Designing a minibinder against dihydrofolate reductase

Target, dihydrofolate reductase: MPSNTGITATGAIPIRAAIVAMSANRVIGQAGGLPWHYPEDLKRFKRLTLDTTIIMGRRTWESIGSKALPGRQNKVITRTILNHVPCFSSVQAALDSCSGDIWFIGGAQLYIEALKYCNFVDVTWVPDQVEGENLVYFPELDRSLWDAGPRLAFATDPRLACQRFTRR

Starting design, a 71-residue minibinder: MTKKEMIEEIKERMEKYKKNPKVLKLFEKLLKNDKFRKNPRSFYIYLELNDDLDDEEIADFIEHMLKKLEE

Co-folded model of the target and the binder:
């Protein structure tokens, strides 16, 4: 049974991926705020996600002010009705509504549910060591399922590196 | 990052809009709002993710935030 017949206007197969910035021990957040601030990662995030669809959980939607990020289709996975944003009760339902490139942008529970739909995970490694309580983690990527690509330093900020993990 | 630090960073980022009286007036209203002062985090995050908003976009976002704070 065909599962994906869509091709973008350029003829490339559409992206289905997670995008995330995390520490070496997989921290992606902490209650009370983001543990770091890296403008070059934010520029890269914007560049990669413009003209695509971003899918997020309710807490992530609320954390950005419950307002759509411009230049992208915004979709939220939640069991509640939210004003002014398309909502879906499952990742599959959100995916069924999409055409073109798709990025899952968090948070942790969404990543857990969405990884099985992803062709790759785009990771930005940050140098921070985050300690304390109420840490939020990216799920561990099972190496039997995921091939690590090259780890490439950011030309514009060598404290950062990107690495894509591709599904075997 | 403390809420005081977030508010100071927000003020710094809003400096580029200082020539627009509508944006300044809206931002002054936001700064006086007690709920915003107690929890500026979502405003800060939205600005962090959108570093190139034009005057109309930032005004619309401030209006959105003011409306949400009344709820």
């Amino acid at each position: 049974m065909p599962s994906n017949t869509g091709i973008t206007a350029t003829g490339a197969i559409p992206i289905r991926a997670a995008i995330v910035a995390m520490s070496a021990n997989r921290v992606i957040g902490q209650a009370g705020g983001l543990p770091w601030h890296y403008p070059e990662d934010l520029k890269r995030f914007k560049r990669l996600t413009l003209d695509t669809t971003i899918i997020m959980g309710r807490r992530t939607w609320e954390s950005i002010g419950s307002k759509a990020l411009p230049g992208r289709q915004n979709k939220v996975i939640t069991r509640t009705i939210l004003n002014h944003v398309p909502c879906f009760s499952s990742v599959q339902a959100a995916l069924d509504s999409c055409s073109g490139d798709i990025w899952f942008i968090g948070g942790a529970q969404l990543y857990i549910e969405a990884l099985k739909y992803c062709n790759f995970v785009d990771v930005t490694w940050v140098p921070d060591q985050v300690e304390g309580e109420n840490l939020v983690y990216f799920p561990e990527l099972d190496r039997s399922l995921w091939d690590a690509g090259p780890r490439l330093a950011f030309a514009t900020d060598p404290r950062l590196a990107c690495q894509r993990f591709t599904r075997r | 990052m403390t809420k005081k630090e977030m508010i100071e960073e927000i003020k710094e980022r809003m400096e580029k809009y200082k020539k627009n009286p509508k944006v300044l007036k809206l931002f002054e209203k936001l700064l006086k709002n007690d709920k915003f002062r107690k929890n500026p985090r979502s405003f800060y995050i939205y600005l962090e993710l959108n570093d190139d908003l034009d005057d109309e976009e930032i005004a619309d976002f401030i209006e959105h935030m003011l409306k949400k704070l009344e709820e």

The site consisted mostly of two stretches of the target. One ran from a loop at G32 to H37 into a helix bearing L42, F45 and K46. The other ran from the helical residues E62, S63 and I64 into a loop spanning G65 to R72. Together they offered hydrophobic side chains, exposed backbone and several positive charges, which the binder met mainly with helices 4 and 5 and the loop between them. Every structure and outcome here was computed, and none rests on a binding measurement.

Each mutant was made from the working design, the best one so far, and compared with it. Residues belong to the binder unless marked as the target's.

The first mutant combined I10V and E48S and came out ahead in the prediction. E48, on helix 4, had hydrogen-bonded to target H37 and lain against it and target L42, whereas the short serine only grazed them. R41 meanwhile gained a hydrogen bond to the backbone of target G32. Position 10, in helix 1, made no steady target contact with either side chain. Removing a charge from beside a leucine may have helped, but the two substitutions were not tested separately. Both entered the working design.

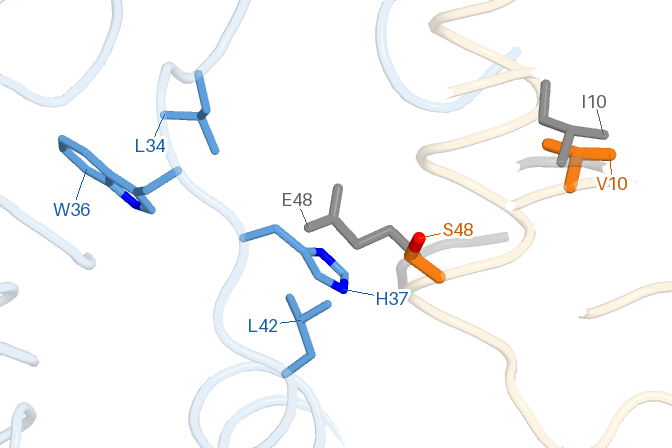
E48S and I10V, with old side chains in gray, new ones in orange, and target L34, W36, H37 and L42 in blue. Here and below, any dashes link polar atoms that lie close in one sampled model; only those that persist from model to model count as bonds in the text.

D52G with F61L came out behind in the prediction. Glycine removed the salt bridge between loop residue D52 and target K46, while leucine on helix 5 still rested against target K67, as phenylalanine had. Elsewhere M1 gained contact with target H37, but R13 lost its hydrogen bond to that residue and R41 let go of target G32. The missing salt bridge was a plausible cause, though the pair left this open. Neither substitution was kept.

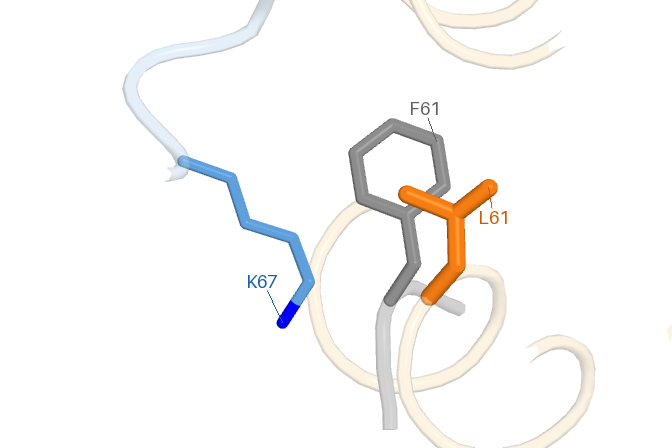
F61L beside target K67.

With S42K, the design fell far behind in the prediction. The serine on helix 4 had only brushed target residues E62 to G65, and the lysine pressed against target E62 and G65. Again M1 picked up target H37, while R13 and R41 lost their bonds to target H37 and G32. A lysine near a glutamate might look attractive, but the long chain probably crowded this spot and disturbed neighboring contacts. Serine stayed.

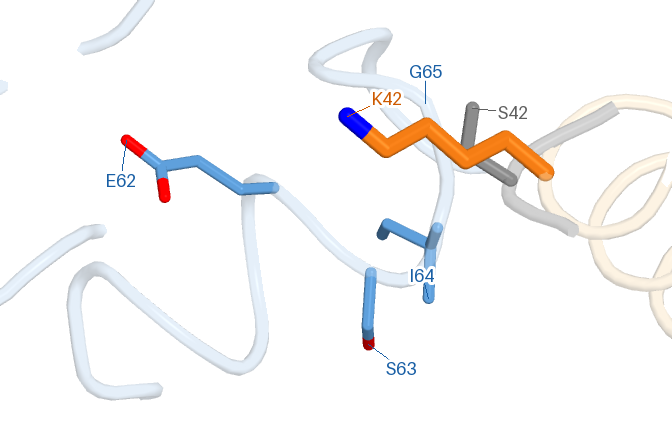
S42K with target E62, S63, I64 and G65.

Pairing R41S with D60N put the mutant behind in the prediction. R41 had reached from helix 4 to lie along target G32 and G33 and bond to the G32 backbone, and D60 on helix 5 had formed a salt bridge with target K67. Neither replacement held a steady contact, presumably because serine was too short and asparagine uncharged. Either loss could have mattered, and both substitutions were dropped.

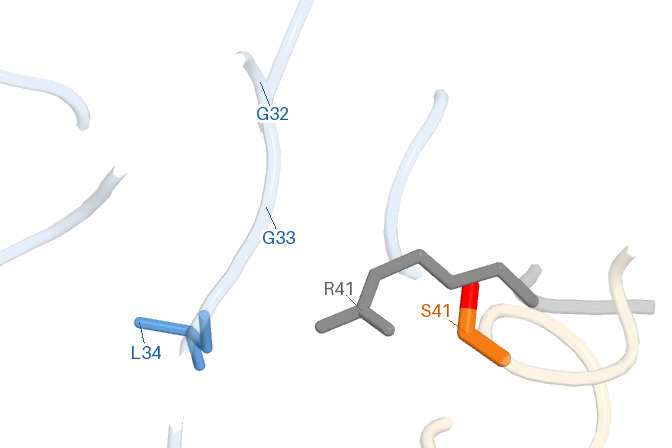
R41S with target G32, G33 and L34.

E9A came out ahead in the prediction and was carried forward. Neither glutamate nor alanine at this helix 1 position touched the target steadily. Elsewhere, M65 came to rest against target G65, and R13 lost its hydrogen bond to target H37. Alanine favors helices and may have steadied the binder, but the contacts offered no clear explanation.

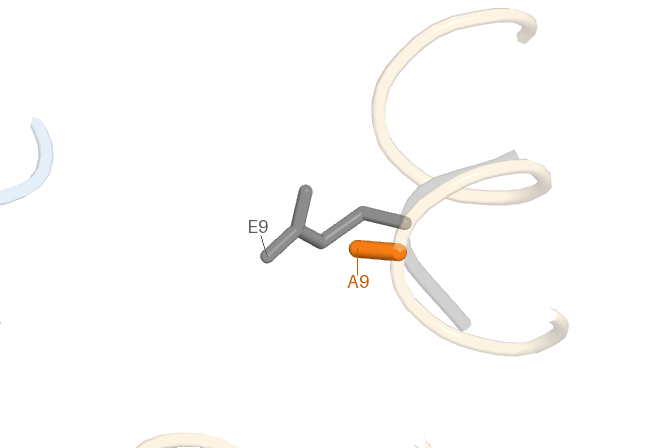
E9A, with no target residue near enough to be drawn.

The I45M mutant came out ahead in the prediction and became the working design. Both side chains lay against target I64 from helix 4, so the partner was unchanged. Methionine is unbranched and more flexible than isoleucine, and it may have fitted that hydrophobic surface more comfortably.

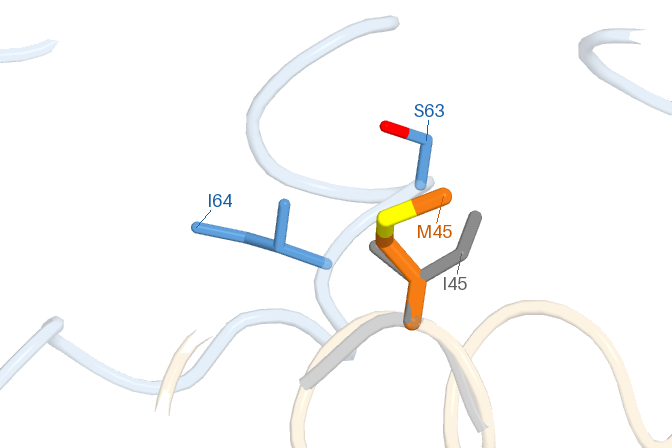
I45M beside target S63 and I64.

L49K together with E57D landed far behind in the prediction, and the mutant could not be placed on the target with confidence. L49 had nestled from helix 4 among target F45, I64 and L69, while E57 on helix 5 had scarcely reached target P70. Putting a charge into that hydrophobic patch was the likelier problem, although no mutant isolated it. The pair was discarded.

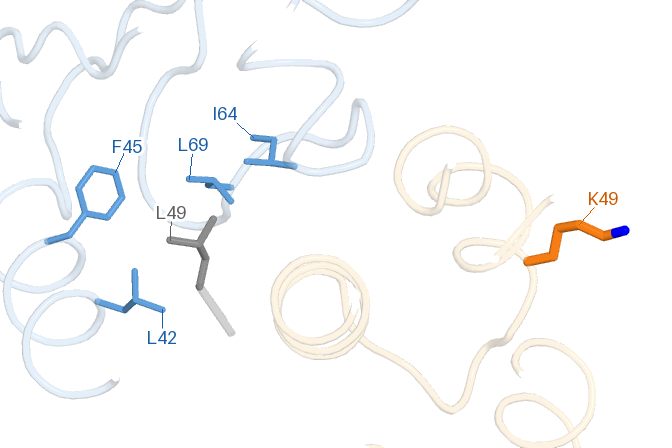
L49K, overlaid on the earlier design's pose, with target L42, F45, I64 and L69.

For H64N, the prediction placed the mutant far behind. From helix 5, the histidine had hydrogen-bonded to the backbone of target G65 and S66 and leaned on target K67. Asparagine kept no steady contact, and neighboring M65 lost target G65 as well. Although asparagine can also form hydrogen bonds, it apparently lacked the reach and ring shape that suited this loop. Histidine was retained.

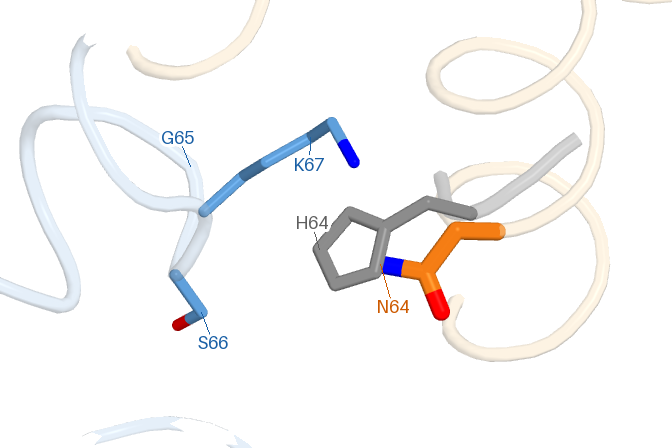
H64N with target G65, S66 and K67.

D52K came out far behind in the prediction and was not kept. The aspartate's salt bridge with target K46 disappeared, and the lysine found no steady partner. Reversing the charge probably turned attraction into repulsion. Together with the earlier mutant containing D52G, this suggested that the loop benefited from an acid here.

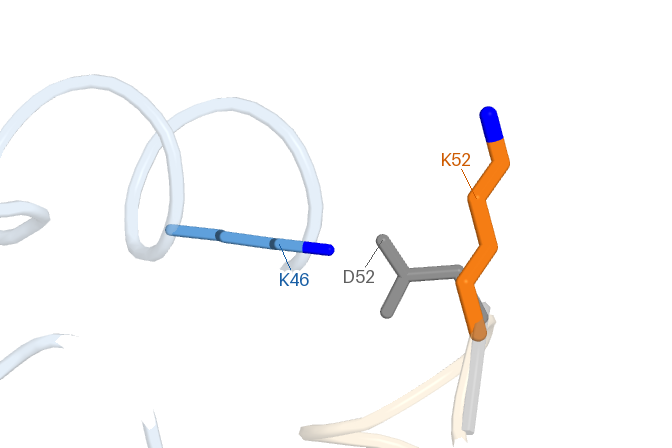
D52K near target K46.

Y44F moved the design ahead in the prediction and was adopted. The tyrosine on helix 4 had both rested against target H37 and hydrogen-bonded to it, and phenylalanine preserved only the ring contact. The hydrogen bond was therefore dispensable in the model, perhaps because it did not repay the cost of taking a hydroxyl out of water.

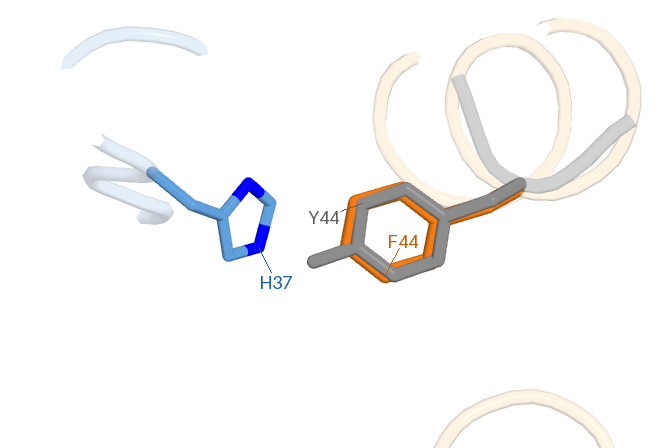
Y44F beside target H37.

The mutant carrying K16E and S42P came out about level in the prediction. Position 16, in helix 1, had no steady target contact with either charge. Proline exchanged the serine's contact with target S63 for a light touch along target E62 to G65. Little changed at the interface, and the working design stayed as it was.

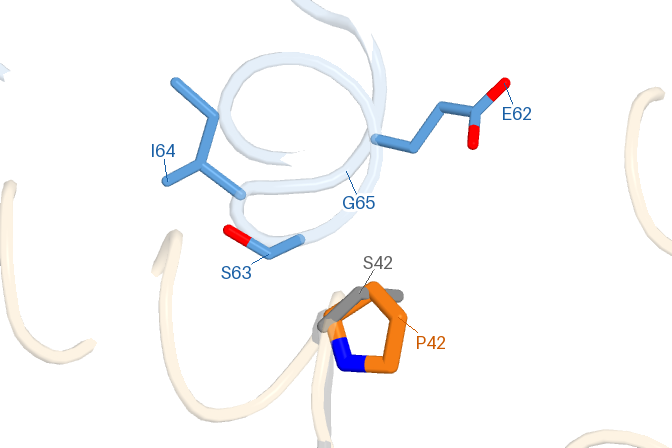
S42P with target E62, S63, I64 and G65.

R41M left the prediction roughly unchanged and was not adopted. Methionine gave up the arginine's hydrogen bond to the backbone of target G32 but still lay against target G33. A long side chain covering this glycine loop seemed to be enough without a charge. That fitted the setback with the short serine of R41S, though D60N had accompanied it.

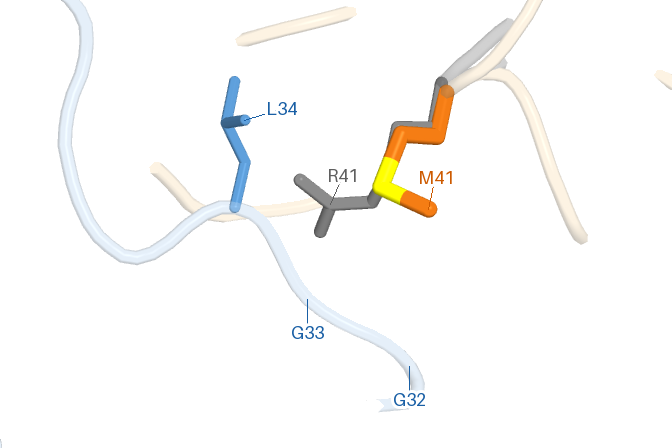
R41M with target G32, G33 and L34.

Y46H combined with D51L came out far behind in the prediction. Y46 on helix 4 had lain against target I64, K67 and L69 and bonded to the backbone of target A68. Histidine kept those contacts and added a bond to the backbone of target K67, but leucine in the loop lost D51's salt bridge with target K46.

The binder also shifted on the target. M1 and F44 left target H37, and R41 lost its bond to target G32. The backbone of N50 bonded to target K46, L53 met target P39, and D54 came close to the like charge of target E40. The smaller ring, the lost acid or both could have driven the shift, and neither substitution was kept.

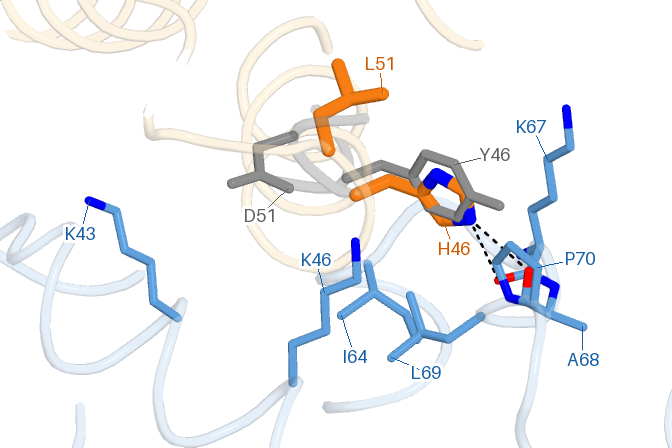
Y46H and D51L with target K43, K46, I64, K67, A68, L69 and P70.

On its own, S42P finished about even in the prediction. As before, proline skimmed target E62 to G65 where serine had contacted target S63. Its compact ring seemed to be tolerated here, and the result implied that K16E had also done little. Serine remained.

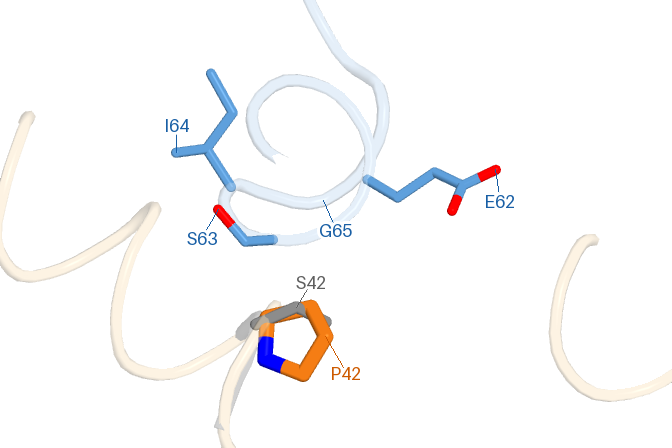
S42P alone, with target E62, S63, I64 and G65.

F61A came out neither ahead nor behind in the prediction and was set aside. Even alanine still touched target K67, although M65 lost contact with target G65. The aromatic ring thus appeared unnecessary, which pointed toward D52G as the likelier source of the setback when it was paired with F61L.

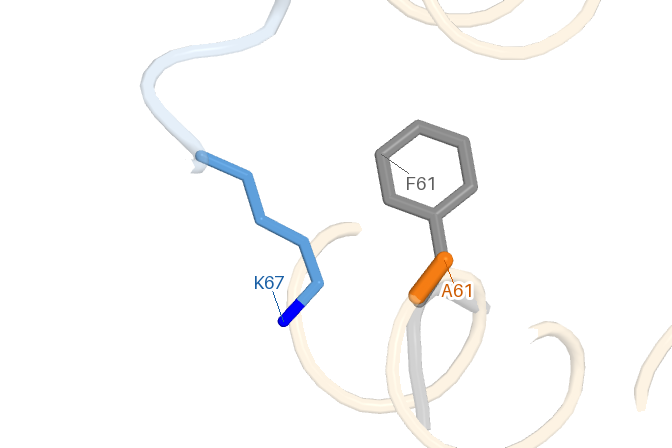
F61A beside target K67.

With S42A, the design stayed about level in the prediction. Alanine, like proline, only brushed target E62 to G65 and lacked the serine's closer contact with target S63. Small size seemed to matter more here than a hydroxyl. The substitution was not taken up.

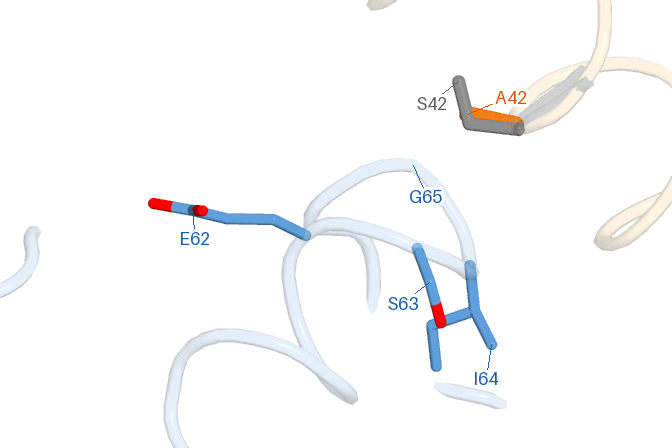
S42A with target E62, S63, I64 and G65.

M1I came out essentially tied in the prediction, so methionine stayed. Both residues at the binder's N-terminus lay against target H37 and made a backbone-to-backbone hydrogen bond with target P35. Such a bond needs no particular side chain, which may explain the tolerance.

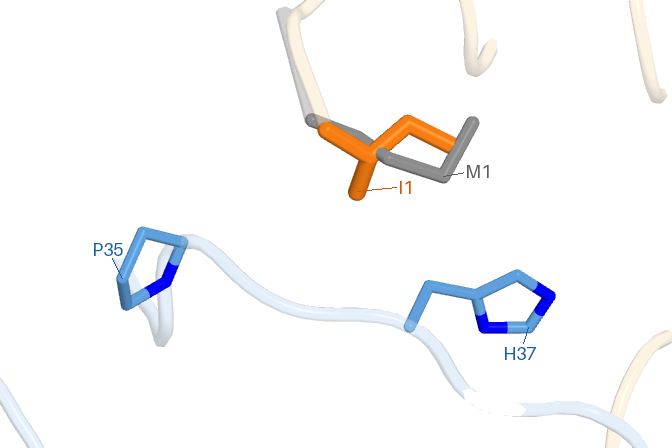
M1I with target P35 and H37.

The best design overall was the one reached with Y44F, carrying E9A, I10V, Y44F, I45M and E48S. It came out far ahead of the starting design in the prediction, with a confidently modelled interface.

Final design: MTKKEMIEAVKERMEKYKKNPKVLKLFEKLLKNDKFRKNPRSFFMYLSLNDDLDDEEIADFIEHMLKKLEE

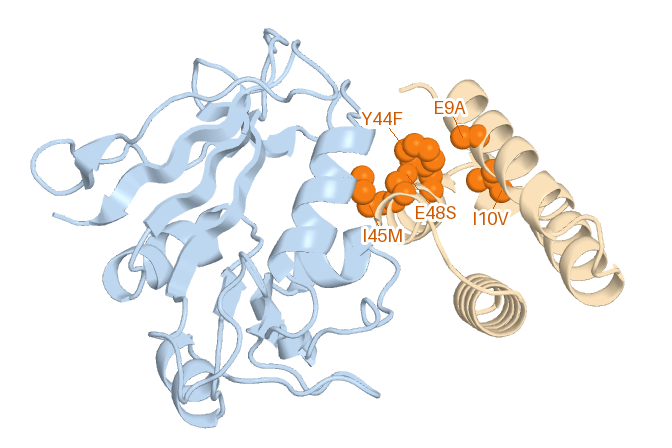
The final complex, with the target in pale blue, the binder in pale orange and side chains that differ from the start as orange spheres.

For this target, the predictions favored a hydrophobic face on helix 4: methionine at 45 against target I64, phenylalanine at 44 against target H37, and leucine at 49 among target F45, I64 and L69. Around it, they favored histidine at 64 for the backbone of target G65 and S66, aspartate at 52 for target K46, a compact residue at 42 and a long one at 41. The support for L49 came from a paired substitution, as did that for serine at 48, tyrosine at 46, and the aspartates at 51 and 60 facing target K46 and K67. Alanine was preferred at 9, away from the interface, while positions 1, 16 and 61 tolerated the changes tried.

The predictions argued against lysine at 42 or 52, asparagine at 64 and probably any charge at 49. They also gave no reason to add hydrogen bonds for their own sake, since the design came out ahead after giving up such bonds to target H37.